# Side-chain replacements in a minibinder against a glyoxalase family protein

The target is a glyoxalase family protein from Lactobacillales.

Target sequence: MLNKEVGIMLYVDDVDSERDFWQTIGCKIESETETMGYPSFNMRPTADSSALFTVYAKDFIRQVSPEVVDNQPSLLFESEELLMLHAKISAVTDKVSPIQTEPFPSFNFASPSGHYYVVKGV

Starting binder sequence: SSRNLRVTIKLLSYETKGDKYVAAGYIWDENGKMLDEALLEFSADDDIDEVLDELFEEVREKVKELLQ

Predicted complex (target, then binder):
Amino acid sequence: MLNKEVGIMLYVDDVDSERDFWQTIGCKIESETETMGYPSFNMRPTADSSALFTVYAKDFIRQVSPEVVDNQPSLLFESEELLMLHAKISAVTDKVSPIQTEPFPSFNFASPSGHYYVVKGV
Amino acid sequence: SSRNLRVTIKLLSYETKGDKYVAAGYIWDENGKMLDEALLEFSADDDIDEVLDELFEEVREKVKELLQ
Repeated sequence: MLNKEVGIMLYVDDVDSERDFWQTIGCKIESETETMGYPSFNMRPTADSSALFTVYAKDFIRQVSPEVVDNQPSLLFESEELLMLHAKISAVTDKVSPIQTEPFPSFNFASPSGHYYVVKGV
Repeated sequence: SSRNLRVTIKLLSYETKGDKYVAAGYIWDENGKMLDEALLEFSADDDIDEVLDELFEEVREKVKELLQ
């Protein structure tokens, strides 16, 4: 039986820039660690979310598990405040789409890693 | 540390059904890092004076907190 907790691993070139971005847009940074001289951190979209993200440096992953270094999950976040979140993200990056209404209210954005994510309005 | 703060105010239009707007006050340090923000969603039927009064009050309180 699987538990309700889900861990998602993200691999990025610049862990510090990624942490600053996610914290700025409202994610909860829960821990910061270092392994073999490489930084990493955990975060959640909200403090009580069952989704735990662990962000690793690609250079670390290249050493310990090179076969997965280019893996990237497709992620859909939700927001009850889509317009205000869009305004907040737009203030810190140009890599953000306009809000779309079809098939549902949403927009996408890229983190400093260059990876795009979708936010769905709920 | 926050010795110099920059505050930017934007009114953002969202072209959706029923046209919505966001009144935004962003607070930055001298290195361009966002320290805090005030965001208010409003519509064309709302009283803009009341929206701006609320926005500026929130920005003022956040600036006071940062300067403590």

All structures here are predictions, and every binding outcome is computed from them rather than measured.

## Y14W/L40F

With Y14W/L40F in place, predicted binding falls sharply from the baseline, the best design so far, which is here the starting sequence. Binder Y14, on the first strand, lies against target L83, H86 and I99, and hydrogen-bonds to H86 and the backbone of L83 and A87. Binder L40 only grazes target M84. The variant has no reliable modelled placement. Tryptophan's bulk and missing hydroxyl could be responsible, but the two replacements cannot be separated.

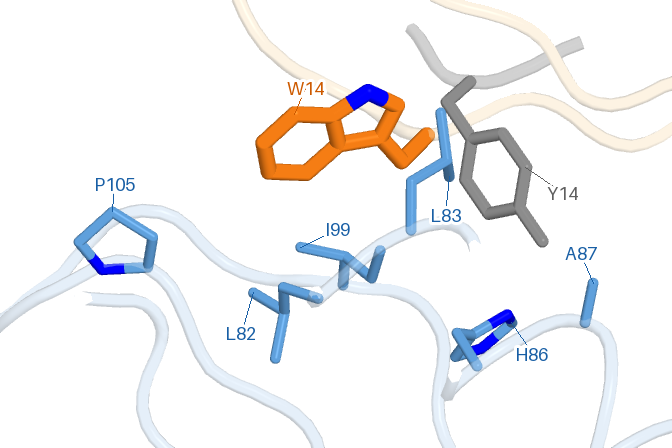
Y14W near target L83, H86, A87 and I99, with the old side chain gray, the new one orange and target residues blue. The close-ups each come from a single predicted structure, whose polar contacts are dashed; a bond that most other predictions lack is treated as absent in the text.

## Y26L

Introduced into the binder, Y26L gives a predicted affinity that is severely compromised. Binder Y26, on the second strand, rests against target A91 and hydrogen-bonds to the backbone of A87. With leucine, the complex cannot be modelled with confidence. Leucine is hydrophobic but has no side-chain donor, which suggests that nonpolar contact alone is insufficient here.

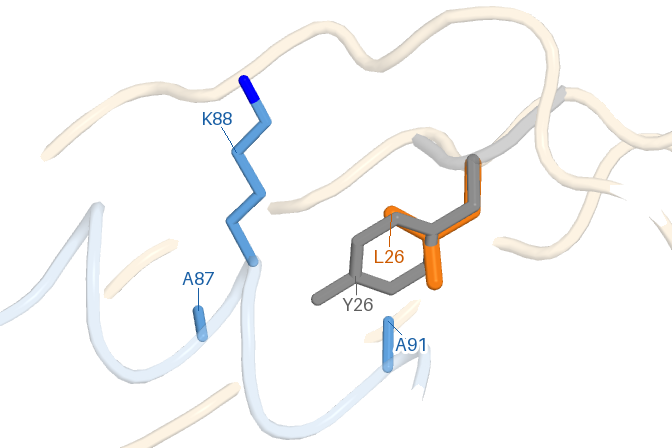
Y26L laid onto the earlier design's pose, beside target A87, K88 and A91.

## E41F

E41F renders the binder far less potent at binding the target in the prediction. Binder E41, on the third strand, touches target L83 and M84. Phenylalanine might seem a natural partner for these hydrophobic residues, yet no dependable binding arrangement emerges. A rigid ring may fit poorly where flexible glutamate can lie along the surface with its charge in water.

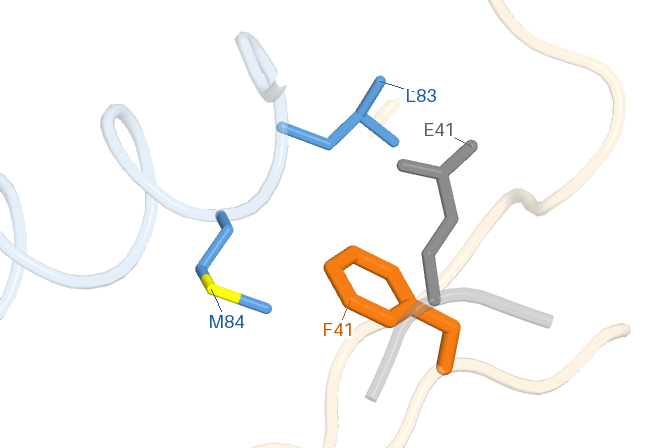
E41F beside target L83 and M84.

## E41I

With E41I in place, modelled binding falls, though less than with phenylalanine. Binder I41 keeps the contact with target L83 but loses M84. Its shorter, branched side chain may lack the reach of glutamate, and being more hydrophobic does not appear to compensate.

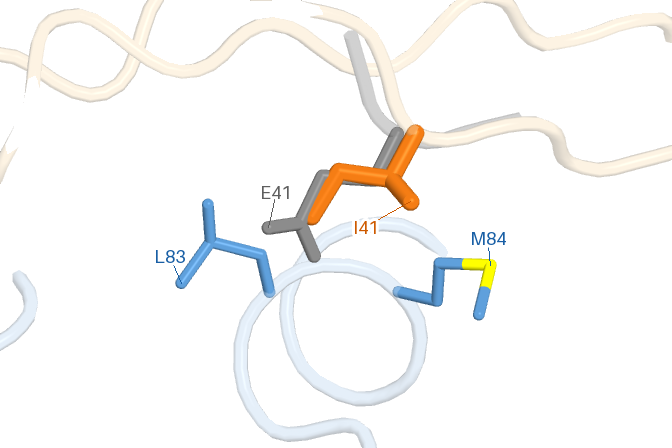
E41I beside target L83 and M84.

## Y14F/E41Y

Introduced together, Y14F/E41Y give an expected affinity that is greatly compromised. Binder position 14 loses the hydroxyl that probably supports its hydrogen bonds around target L83, H86 and A87, while position 41 again receives a ring beside target L83 and M84. The binder's placement becomes uncertain, and either replacement could account for that.

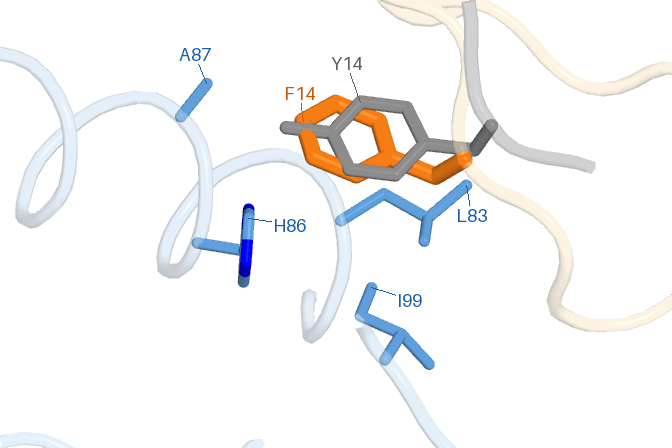
Y14F laid onto the earlier design's pose, among target L83, H86, A87 and I99.

## Y26E

Y26E is predicted to render the binder much less potent at binding the target, and no trustworthy complex is obtained. Glutamate lacks the ring that meets target A91. Its carboxylate also cannot donate a hydrogen bond to a backbone carbonyl, as tyrosine presumably does at target A87.

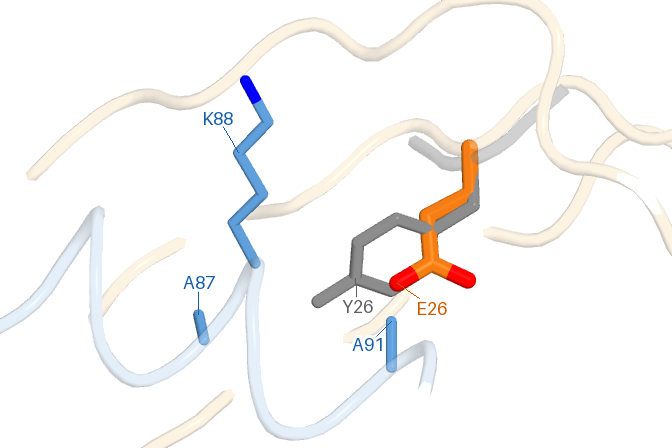
Y26E laid onto the earlier design's pose, near target A87, K88 and A91.

## Y26Q

With Y26Q in place, computed binding falls steeply, again without a dependable placement. Glutamine can donate a hydrogen bond, so simply having a donor is not enough. Tyrosine's advantage probably lies in a rigid ring that covers target A91 while holding the hydroxyl at the distance needed for A87.

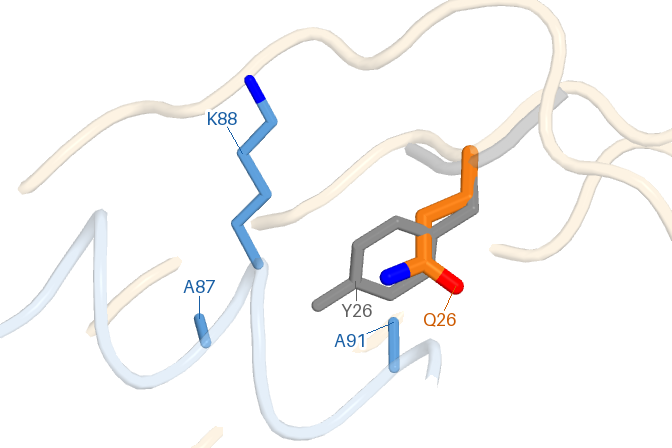
Y26Q laid onto the earlier design's pose, near target A87, K88 and A91.

## L12Y

Introduced into the binder, L12Y gives a predicted affinity that is improved. Binder L12, on the first strand, makes only nonpolar contact with target A87. Tyrosine keeps that contact and adds a hydrogen bond to the A87 backbone, which the small alanine side chain likely leaves accessible. This gain appears to outweigh binder E41 losing touch with target L83. L12Y is carried forward into the baseline.

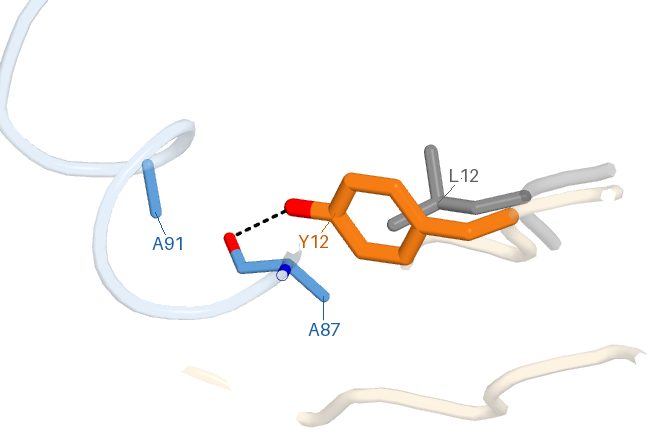
L12Y beside target A87 and A91.

## K20D/Y26I

K20D/Y26I renders the binder far less potent in the modelling, with no well-defined complex. Binder K20, on the second strand, lies against target L83, presumably through a long aliphatic stem that aspartate lacks. Isoleucine cannot supply binder Y26's hydrogen bond to target A87. Earlier results make position 26 a sufficient suspect, so the effect of K20D remains unknown.

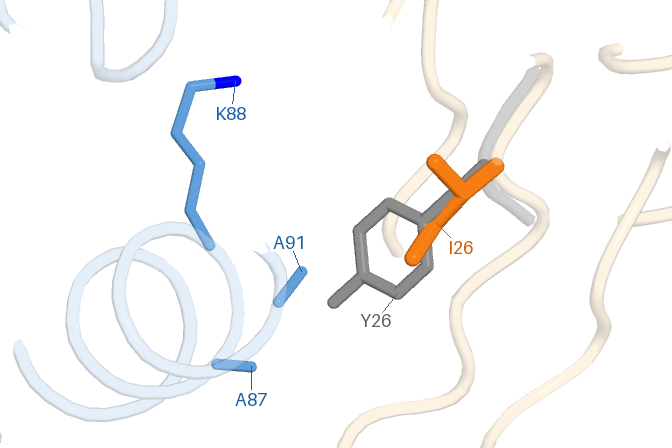
Y26I near target A87, K88 and A91.

## E37Y

With E37Y in place, predicted binding falls a long way. Binder E37, on the third strand, lies alongside target K88 and forms a salt bridge with it. The tyrosine variant cannot be positioned reliably. Removing the negative charge is a likely cause, although the larger ring may also be hard to accommodate.

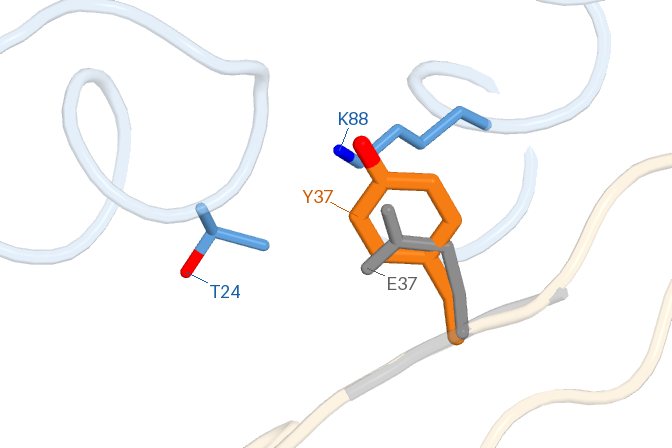
E37Y laid onto the earlier design's pose, near target T24 and K88.

## Y26L on the L12Y baseline

Introduced into this baseline, Y26L gives a computed affinity that is again heavily compromised. This time the contacts can be read. Binder L26 still touches target A91, but the hydrogen bond to A87 is gone, and binder W28 loses contact with target A91 and V92. Y26 may therefore help seat its neighbour, and Y12 does not make it dispensable.

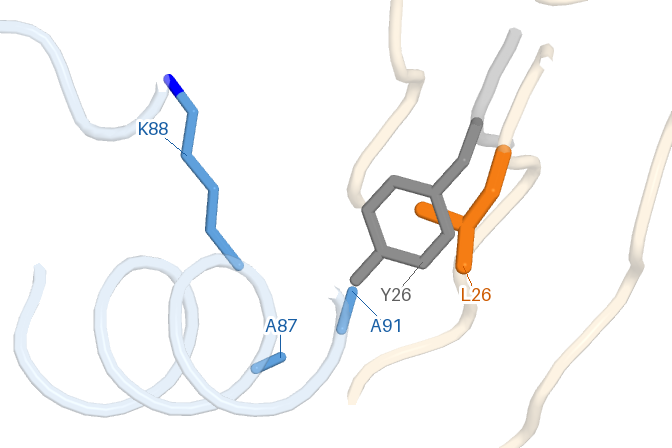
Y26L beside target A87, K88 and A91.

## E37D

E37D renders the binder more potent at binding the target, according to the prediction. Aspartate keeps both the side-chain contact and the salt bridge with target K88, so the contacts do not explain the gain. One possibility is that the shorter acid gives up less flexibility when it pairs with the lysine. E37D joins L12Y in the baseline.

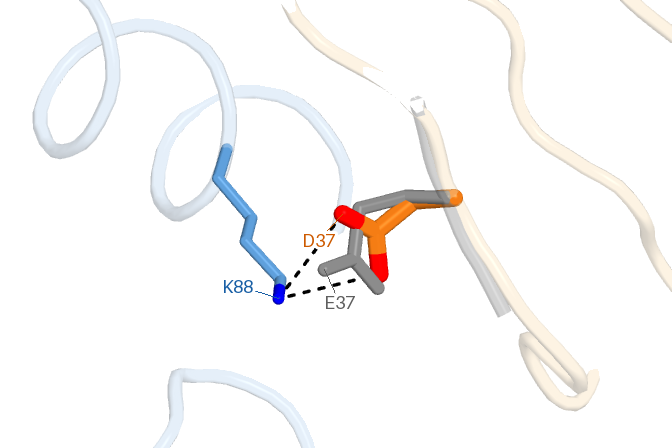
E37D beside target K88.

## K17L/L40I

With K17L/L40I in place, modelled binding rises. Binder K17, in the loop between the first two strands, has no persistent target contact, whereas leucine settles against target L83 and I99. Binder I40 only brushes target M84, as L40 did. The added hydrophobic contact is the more plausible explanation, but neither replacement is tested alone. Both are carried forward.

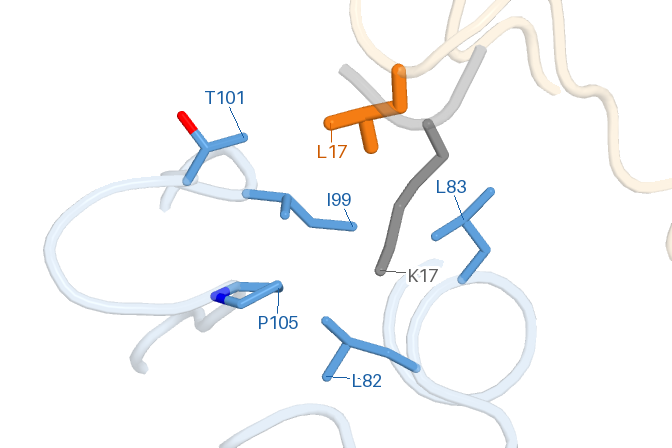
K17L near target L82, L83, I99, T101 and P105.

## T16N/L67E

Introduced together, T16N/L67E give a predicted affinity that is roughly conserved. Binder T16, in the same loop as L17, has no steady partner, and asparagine gains a hydrogen bond to the backbone of target I99. Position 67, on the binder's helix, makes no lasting target contact with either side chain. The baseline is unchanged.

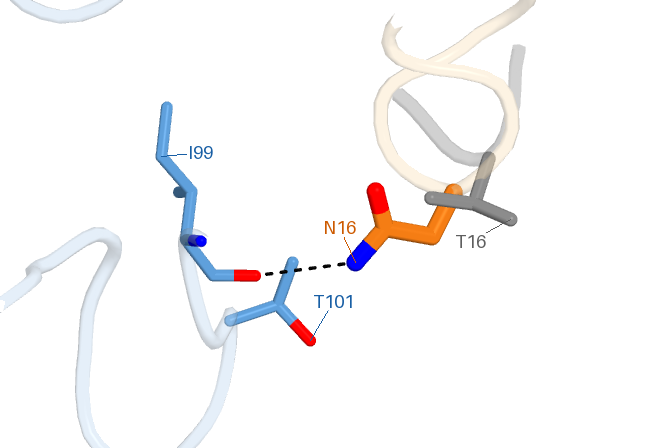
T16N near target I99 and T101.

## T16N

T16N alone leaves the binder about equally potent in the prediction. The hydrogen bond to target I99 forms again, so L67E does not seem to have masked a benefit. A bond made from an exposed loop may merely replace one with water. T16N is not carried forward.

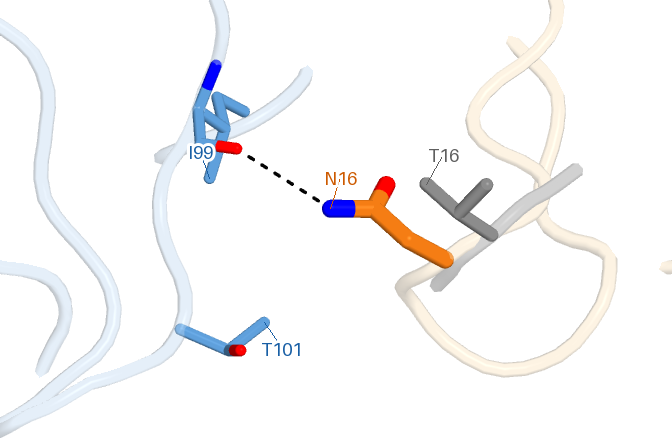
T16N beside target I99 and T101.

## Y12N/Y14W

With Y12N/Y14W in place, expected binding falls. Binder N12 still touches target A87 but loses its backbone hydrogen bond. Binder W14 keeps the contacts with target L83, H86 and I99 and the bond to H86, but loses the backbone bonds to L83 and A87. Elsewhere, binder T16 gains a bond to the target I99 backbone, and binder L39 parts from target K88. The lost hydrogen bonds probably matter, though the cost cannot be divided between the replacements.

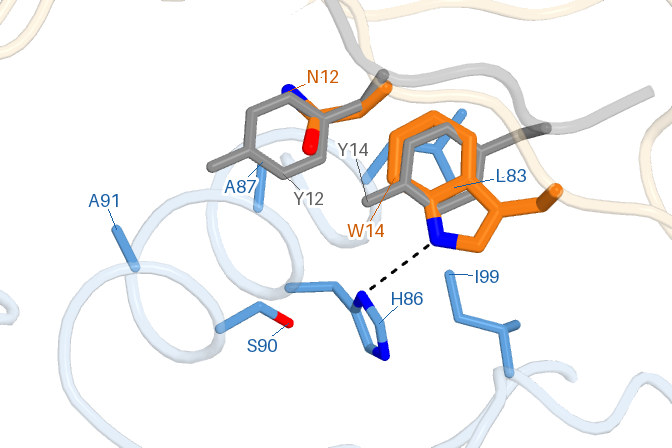
Y12N and Y14W near target L83, H86, A87, S90, A91 and I99.

## Y14I

Introduced into the binder, Y14I gives a modelled affinity that is severely compromised. Isoleucine still meets target L83 and I99, but loses H86 and all of Y14's hydrogen bonds. Binder Y12 also loses its bond to target A87, and a new bond from binder T16 to the target I99 backbone does not make up the difference. This single replacement suggests that Y14 anchors the surrounding interface.

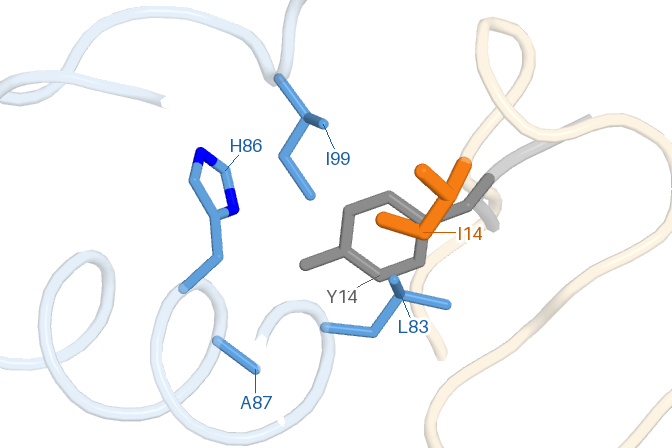
Y14I among target L83, H86, A87 and I99.

## L39P

L39P is predicted to render the binder less potent at binding the target. Binder L39, on the third strand, spans target M84 and K88, whereas proline reaches only M84. Proline also lacks a backbone amide hydrogen and may distort the strand. The baseline keeps leucine.

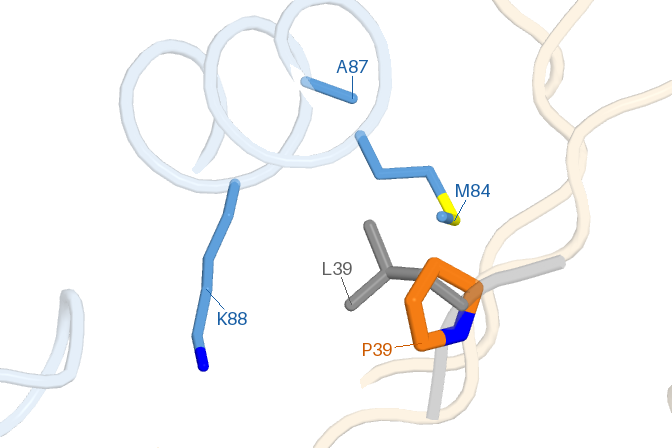
L39P near target M84, A87 and K88.

## The best design and what the target favors

The best design carries L12Y/K17L/E37D/L40I. Its interface is modelled with confidence, and its predicted binding is far better than that of the starting sequence.

Final binder sequence: SSRNLRVTIKLYSYETLGDKYVAAGYIWDENGKMLDDALIEFSADDDIDEVLDELFEEVREKVKELLQ

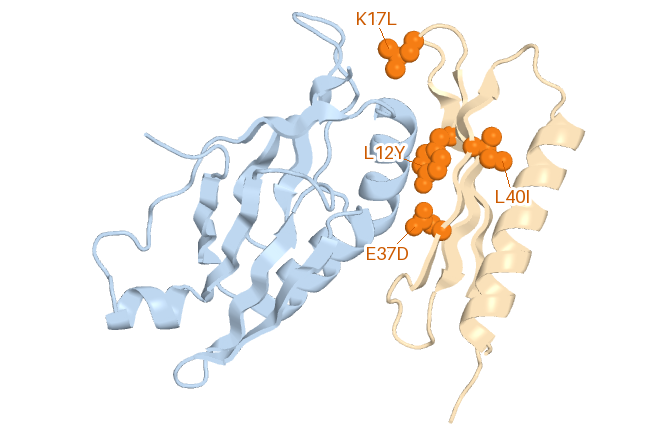
The final complex, with the target pale blue, the binder pale orange and side chains that differ from the start as orange spheres.

The predictions favor a binder sheet laid over the target helix running from L83 to V92, with tyrosines at binder positions 12, 14 and 26. Each combines ring contact with hydrogen bonding to the target backbone at A87, and Y14 also engages target L83, H86 and I99. No tested substitute at position 14 or 26 preserves predicted binding.

Target K88 favors an acid at binder position 37, with aspartate ahead of glutamate. The nonpolar surface around it is served by binder L39 against target M84 and K88. Binder L17 adds contact with target L83 and I99, although its benefit is seen only together with L40I. Binder K20, V22, W28 and M34 complete the interface, but their individual requirements are untested.

The predictions argue against replacing the tyrosines, removing the acid at 37, putting proline at 39, or exchanging E41 for isoleucine or an aromatic residue, even though its target neighbours are hydrophobic. An extra hydrogen bond from loop position 16 brings no clear predicted gain, and the polar contacts most worth preserving appear to be those to the target helix.